# Mutating a minibinder against a carboxyltransferase domain-containing protein

The target is a carboxyltransferase domain-containing protein from Hyphomicrobiales.

Target sequence: MTSIGGMTAERPLVAPLGDSALVVRFAERLDPAANVAALALNAQLADDPIPGVVEVVPSLVSVLVRYDPGATNINRLSGEIALRLSGAMPADPTHHMVTVRFGGLDGPDLAEVAAQLGLTPDGFIAAHCAGPLRLLATGFAPGFVYCGFHPEALVVPRRQDVRPLVPKGSVLFAAGQTAIAATDIPTGWHVVGRTEFANFDPGRMPPTLLAAGDLVQFEALA

Starting binder sequence: SEIFTKLEMEDLLINVSELFNRKVYKLFEELPTGGNYDRVYKKYLELAQRHREEAREIVERSEAAGREGQVLANIDAVKERLKEEFAKFR

This is the structural model for those sequences.
Amino acid sequence: MTSIGGMTAERPLVAPLGDSALVVRFAERLDPAANVAALALNAQLADDPIPGVVEVVPSLVSVLVRYDPGATNINRLSGEIALRLSGAMPADPTHHMVTVRFGGLDGPDLAEVAAQLGLTPDGFIAAHCAGPLRLLATGFAPGFVYCGFHPEALVVPRRQDVRPLVPKGSVLFAAGQTAIAATDIPTGWHVVGRTEFANFDPGRMPPTLLAAGDLVQFEALA
Amino acid sequence: SEIFTKLEMEDLLINVSELFNRKVYKLFEELPTGGNYDRVYKKYLELAQRHREEAREIVERSEAAGREGQVLANIDAVKERLKEEFAKFR
Repeated sequence: MTSIGGMTAERPLVAPLGDSALVVRFAERLDPAANVAALALNAQLADDPIPGVVEVVPSLVSVLVRYDPGATNINRLSGEIALRLSGAMPADPTHHMVTVRFGGLDGPDLAEVAAQLGLTPDGFIAAHCAGPLRLLATGFAPGFVYCGFHPEALVVPRRQDVRPLVPKGSVLFAAGQTAIAATDIPTGWHVVGRTEFANFDPGRMPPTLLAAGDLVQFEALA
Repeated sequence: SEIFTKLEMEDLLINVSELFNRKVYKLFEELPTGGNYDRVYKKYLELAQRHREEAREIVERSEAAGREGQVLANIDAVKERLKEEFAKFR
């Protein structure tokens, strides 16, 4: 189902970014179908590369494409992308289990979030872990990942205040998403738990374990 | 339009930070296994945070002027600084 008069998976906006990149935008708001379209285009460009493209990065509702301006241009790339949209399919996901210590010192905001949603802490944990979430995008900080989307009943806004530092492994919750920090970071998201799962390890090949498009099942540590 | 929505800005910053992170992941892949890279790792974390702050400033400052592409040049400059730091650990 497509929006009337707006961007869709079939009618994205292509906008220049400087003279050597472009952004393909699928929505003006957070939208599961737009994220799937971004992941599908990313997979399609990996599977059937366009000459002159040097790097492709998906995000929540867009794809950034870097190119060699000596080999191609935005007009040609726009046409090549358009040809690939109708056949684009997301890659088959890899499945991951992430165990979380919810609440307490590890999740200082959990009780407040649960109360805001009209849930007990255990009710929130059960709802949070009820099914797998899609890894929507990677970015922000090294190894940081965005997972979603939770059902509308679990949507809360960001905190008013920003914590200047939450530790590596913090499990963050806001705007229908769960994020996992792989490093110490500042955040305005609610901290609901902490995991020993380490997405980023500089000594590993490859250094990260999770990829956009994967499925993540959260599980509470007893 | 010439002005980013809040989502467009956040989504672009996710893209740009991931481009930066990917360049650094490649540098780590080139290091010998079994070494102690704590200093390089800590430097990377400092530069990653600075890159995020600078990229946000560029995108926010540039949106009315159409100069947001400068964020890509910033990535290249930071990459060169990181190569210099990595060279100290050969």

All structures and outcomes here are computed predictions, untested by experiment.

## Trial 1: Y25→W and K79→I

Q: True or false: with these mutations, the binder is predicted to bind less well than the starting design.

A: False; predicted binding improves, and this becomes the working design. In helix 1, W25 keeps tyrosine's contact with target P207 but loses F200, T208 and a hydrogen bond to G143's backbone. Position 79, in helix 3, makes no lasting contact either way. These contacts do not explain the gain.

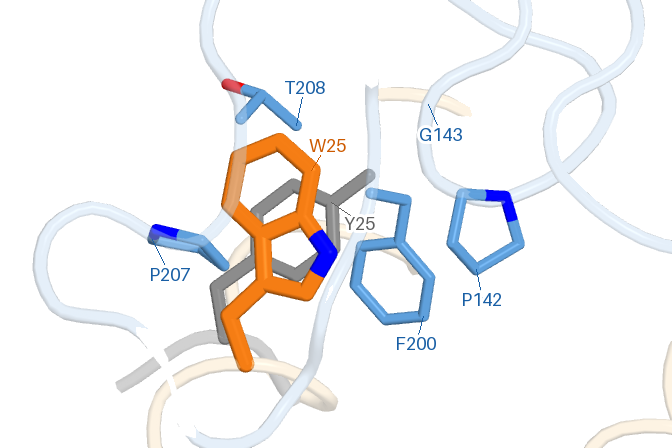
Y25→W near target G143, F200 and P207, with the old side chain gray, the new orange and target residues blue. The close-ups each come from a single predicted structure, whose polar contacts are dashed; the discussion ignores those that don't recur across predictions.

## Trial 2: S17→K and E29→M

Q: Is predicted binding better, worse or the same compared with the working design?

A: Far worse. Both mutations lie in helix 1. K17 loses serine's hydrogen bond to target F140's backbone, while M29 still meets target M205. The binder moves, perhaps because lysine is too long for this spot.

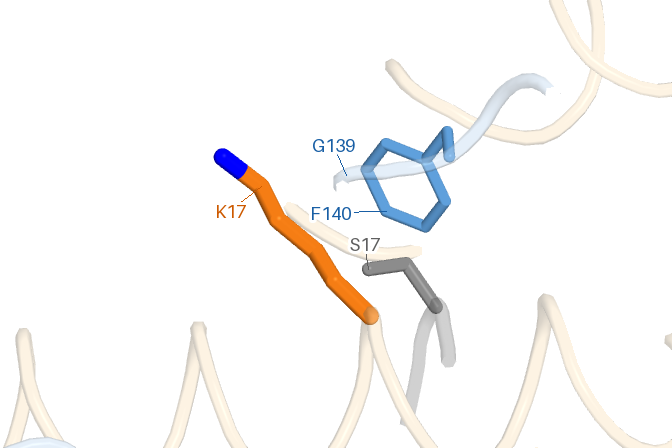
S17→K beside target G139 and F140.

## Trial 3: N21→D and E85→D

Q: How do these mutations change predicted binding?

A: They erode it severely. D21, in helix 1, loses asparagine's hydrogen bond to target A141's backbone, and the binder repositions. D85 gives up only a faint contact with target P202, so negative charge at 21 is the likelier problem.

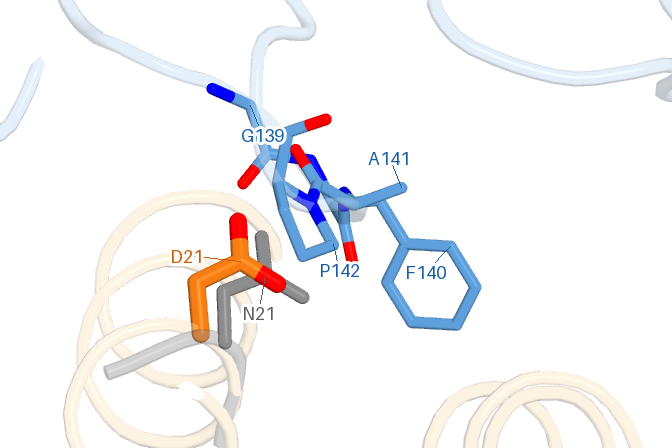
N21→D beside target A141 and P142.

## Trial 4: R22→G and F28→L

Q: Does predicted binding survive intact?

A: No, it weakens greatly. G22 forfeits a salt bridge to target E55 and a hydrogen bond to V56's backbone. L28 leaves target P202 and only grazes F200. The binder sits differently, and glycine may also destabilize helix 1.

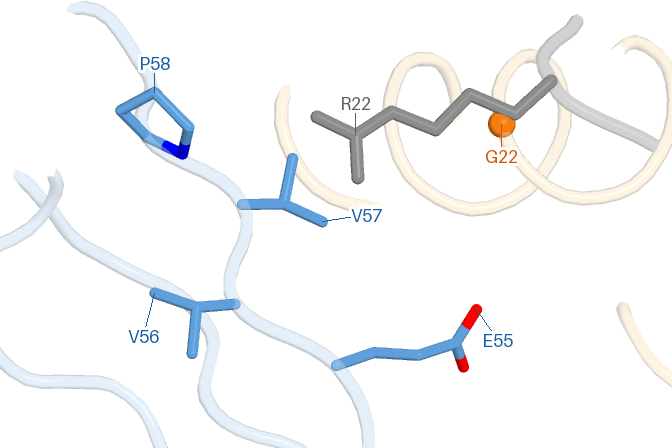
R22→G near target E55 and V56.

## Trial 5: F4→L and P32→L

Q: Is this variant predicted to bind worse than the working design?

A: No, better, and it becomes the working design. Neither old residue holds a lasting contact. L4, in the opening loop, brushes target R25, while L32, in helix 1, settles against target G203 and M205. That added hydrophobic contact plausibly helps, though the mutations are not separated.

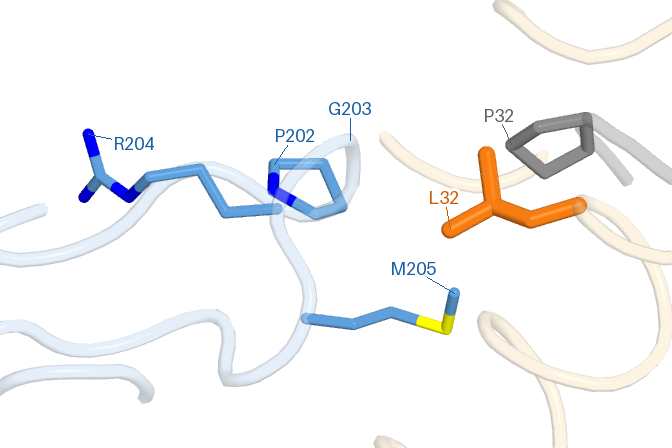
P32→L beside target G203 and M205.

## Trial 6: E10→I and E18→R

Q: True or false: these mutations lower predicted binding.

A: True, drastically, and the binder cannot be placed reliably. In the working design's helix 1, E10 pairs with target R158, and E18 hydrogen-bonds to target T138 and G139's backbone. Neither replacement can accept hydrogen bonds as glutamate does, which may explain the loss.

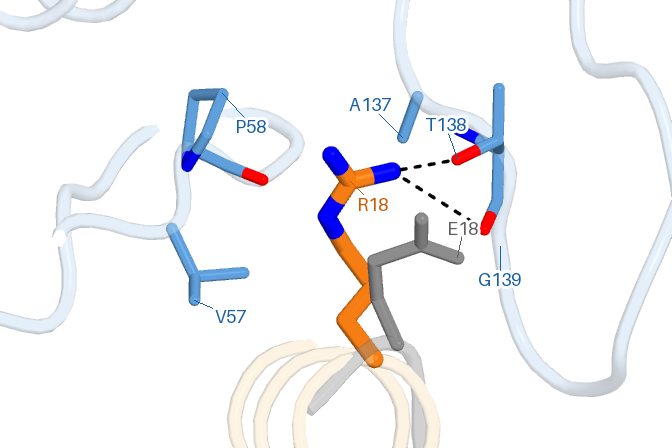
E18→R near target V57, T138 and G139.

## Trial 7: I14→E and V16→I

Q: Does this variant model as a better, worse or equal binder?

A: Far worse. In helix 1, E14 gives up contacts with target S59 and L60 while gaining hydrogen bonds to Y146 and F140's backbone. I16 loses faint contacts with target L17 and L64. The new bonds may not repay placing a charge in a hydrophobic spot.

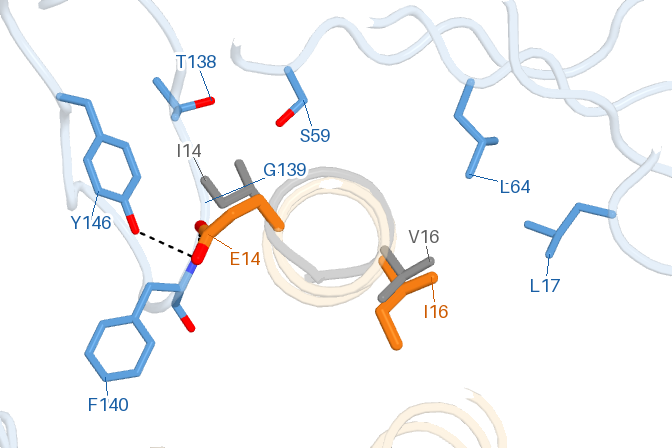
I14→E and V16→I among target L17, S59, L64, F140 and Y146.

## Trial 8: D11→R and E29→L

Q: What happens to predicted binding?

A: It collapses, leaving no dependable placement. In the working design's helix 1, D11 hydrogen-bonds to target S59 and S62 and the backbone of L60, V61 and S62, whereas E29 simply touches target M205. Bulky, positive arginine probably cannot fill aspartate's role.

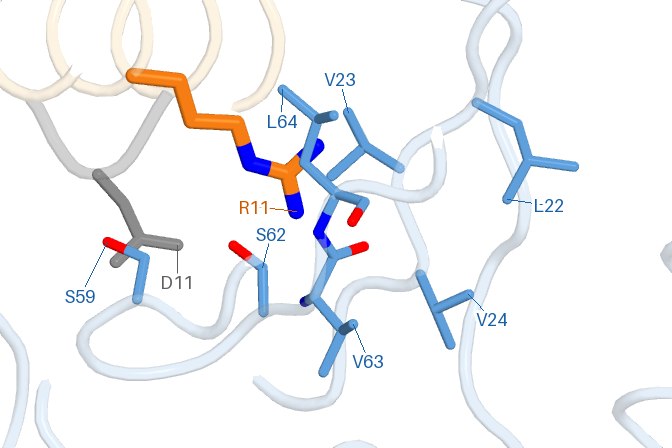
D11→R, overlaid on the earlier design's pose, near target S59 and S62.

## Trial 9: E8→R and I14→M

Q: Is binding expected to hold up?

A: No, it weakens. In helix 1, R8 gains a salt bridge to target E28 but brings positive charge near target R25. M14 trades target S59 and L60 for T138 and G139, keeping Y146. Either repulsion or altered fit could be responsible.

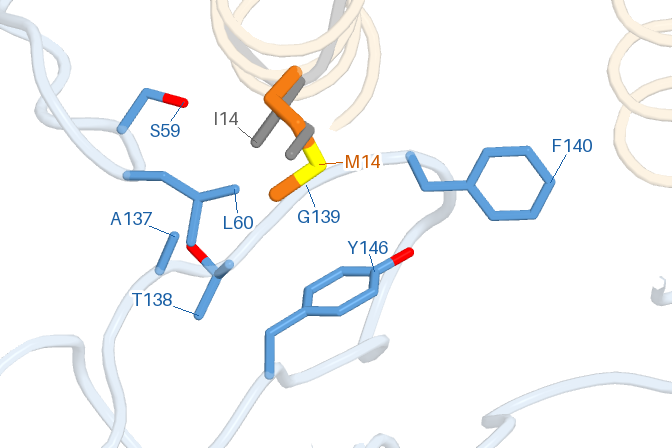
I14→M among target S59, L60, T138, G139 and Y146.

## Trial 10: R22→I and K23→Q

Q: Is predicted binding worse than the working design's?

A: No, comparable, so the working design stays. I22 touches target E55 but loses arginine's polar bonds, and Q23 skims target E55 and R66. Binder K26 now pairs with E55, possibly compensating. Losing R22's salt bridge therefore seems insufficient to explain trial 4.

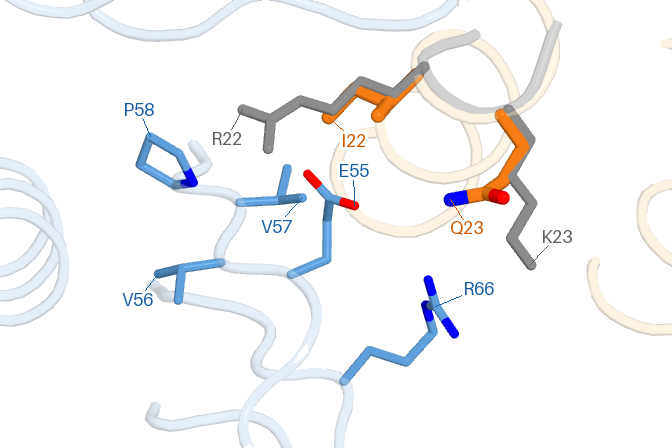
R22→I and K23→Q near target E55, V56 and R66.

## Trial 11: L4→E and L32→E

Q: True or false: this variant is expected to bind less well.

A: True. E4 forms a salt bridge with target R29 but approaches the like-charged target E28. E32 loses target M205 and scarcely reaches G203. This fits a hydrophobic preference at 32, though E4 may contribute.

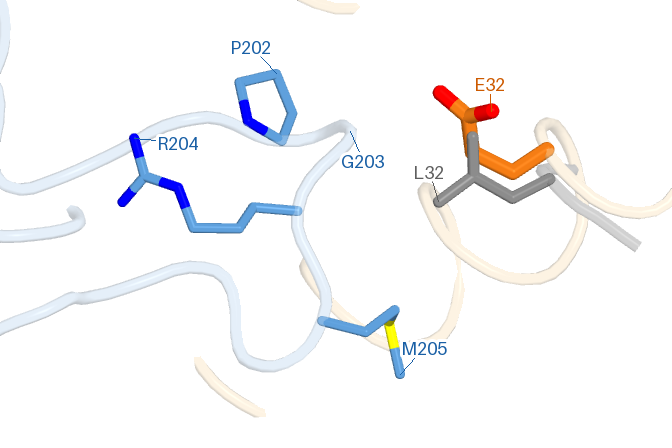
L32→E near target G203 and M205.

## Trial 12: E10→Q and E29→L

Q: Is modelled binding better, worse or the same?

A: About the same, and neither mutation is kept. Q10 loses the salt bridge to target R158, while L29 retains target M205. Tolerance of these changes points toward E18→R in trial 6 and D11→R in trial 8 as the main causes.

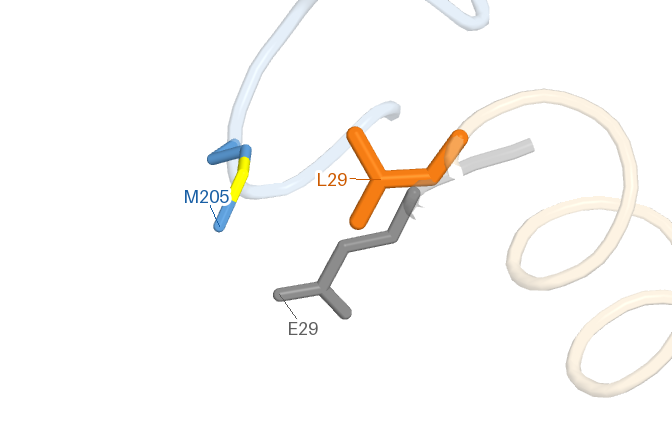
E29→L beside target M205.

## Trial 13: N15→Q and N74→A

Q: Briefly, how does predicted binding respond?

A: It stays roughly level, so the working design stands. In helix 1, Q15 keeps the hydrogen bond to target S62 and adds bonds to the V57 and S62 backbone. In helix 3, A74 keeps target F140 but loses P186. Gains and losses may cancel.

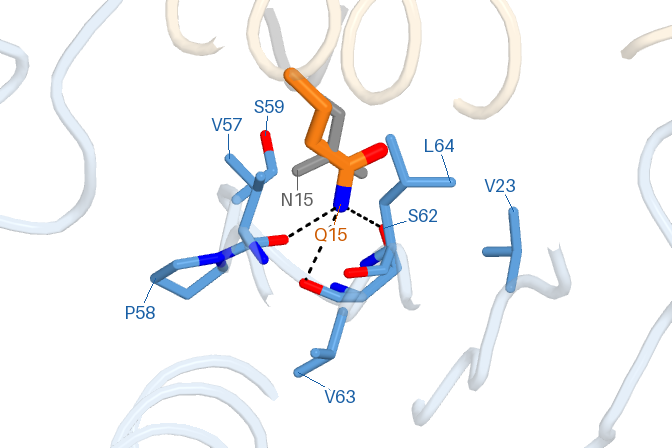
N15→Q among target V57, S59, S62 and L64.

## Trial 14: N15→Q and E18→K

Q: Does modelled binding come through intact?

A: No, it falls sharply. Q15 again bonds to target V57 and S62. K18 still bonds to target T138 and G139, but reaches G139 through its own backbone. Since Q15 is tolerated in trial 13, charge reversal at 18 is the likely cause.

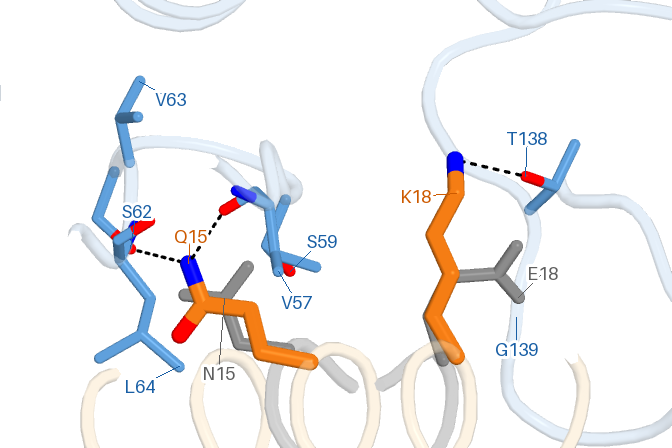
N15→Q and E18→K near target V57, S62, T138 and G139.

## Trial 15: W25→Y and Y41→L

Q: Is this variant predicted to be the weaker binder?

A: No, it is stronger and becomes the working design. Y25 retains target P142, F200 and P207, and regains T208 and the hydrogen bond to G143's backbone. Position 41, in helix 2, has no lasting contact before or after. Tyrosine's hydroxyl may help, but swaps in both directions accompany gains, so the credit is uncertain.

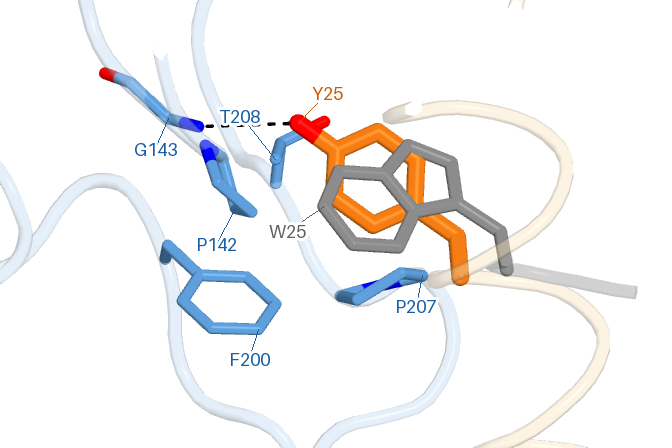
W25→Y among target P142, G143, F200, P207 and T208.

## Trial 16: L4→Q and N21→E

Q: True or false: predicted binding drops below the working design's.

A: True. Q4 loses a light touch on target R25. E21 keeps the hydrogen bond to target A141's backbone and adds contact with G139, yet binder S17 loses its bond to target F140. As in trial 3, an acid at 21 may be unwelcome.

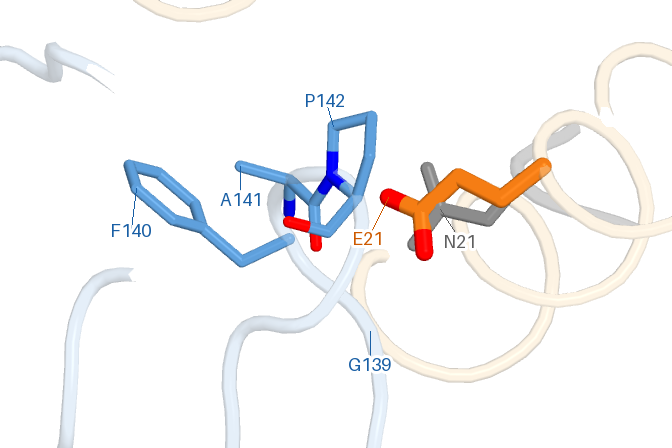
N21→E beside target G139, A141 and P142.

## Trial 17: I14→Y and L82→F

Q: Is binding predicted to be better, worse or unchanged?

A: Worse. Y14 keeps target L60 and Y146 but trades S59 for G139, and binder E18 loses its hydrogen bond to G139. In helix 3, F82 adds target T183 and F200 to its P142 contact. The ring at 14 may crowd E18.

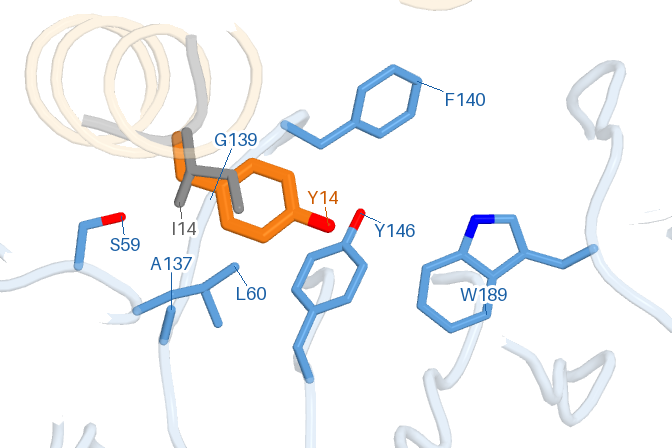
I14→Y among target S59, L60, G139 and Y146.

## What this target wants

The best design comes from trial 15. It carries F4→L, P32→L, Y41→L and K79→I, and is predicted to bind far better than the start, with a confidently modelled interface.

Final binder sequence: SEILTKLEMEDLLINVSELFNRKVYKLFEELLTGGNYDRVLKKYLELAQRHREEAREIVERSEAAGREGQVLANIDAVIERLKEEFAKFR

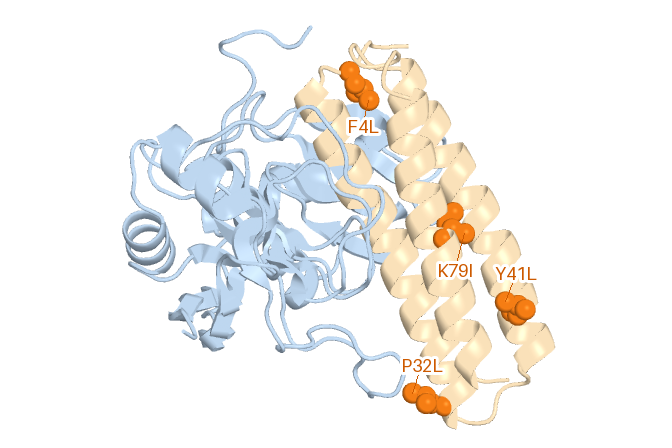
The final complex, with target pale blue, binder pale orange and side chains differing from the start as orange spheres.

Because mutations come in pairs, individual preferences are inferences. Helix 1 carries most of the interface, and the predictions favor acidic hydrogen-bond acceptors there: binder D11 against target S59 to S62, and binder E18 against target T138 and G139. They favor isoleucine at 14 against target L60 and Y146, and small, neutral polar residues, S17 and N21, along the target's F140 and A141 backbone. Farther along, they favor an aromatic at 25 near target F200 and P207, and leucine at 32 against target M205.

Binder positions 10, 15, 22 and 29 allow some variation. The predictions argue against positive charge at 11, 17 or 18, acids at 14, 21 or 32, larger side chains at 14, and glycine at 22.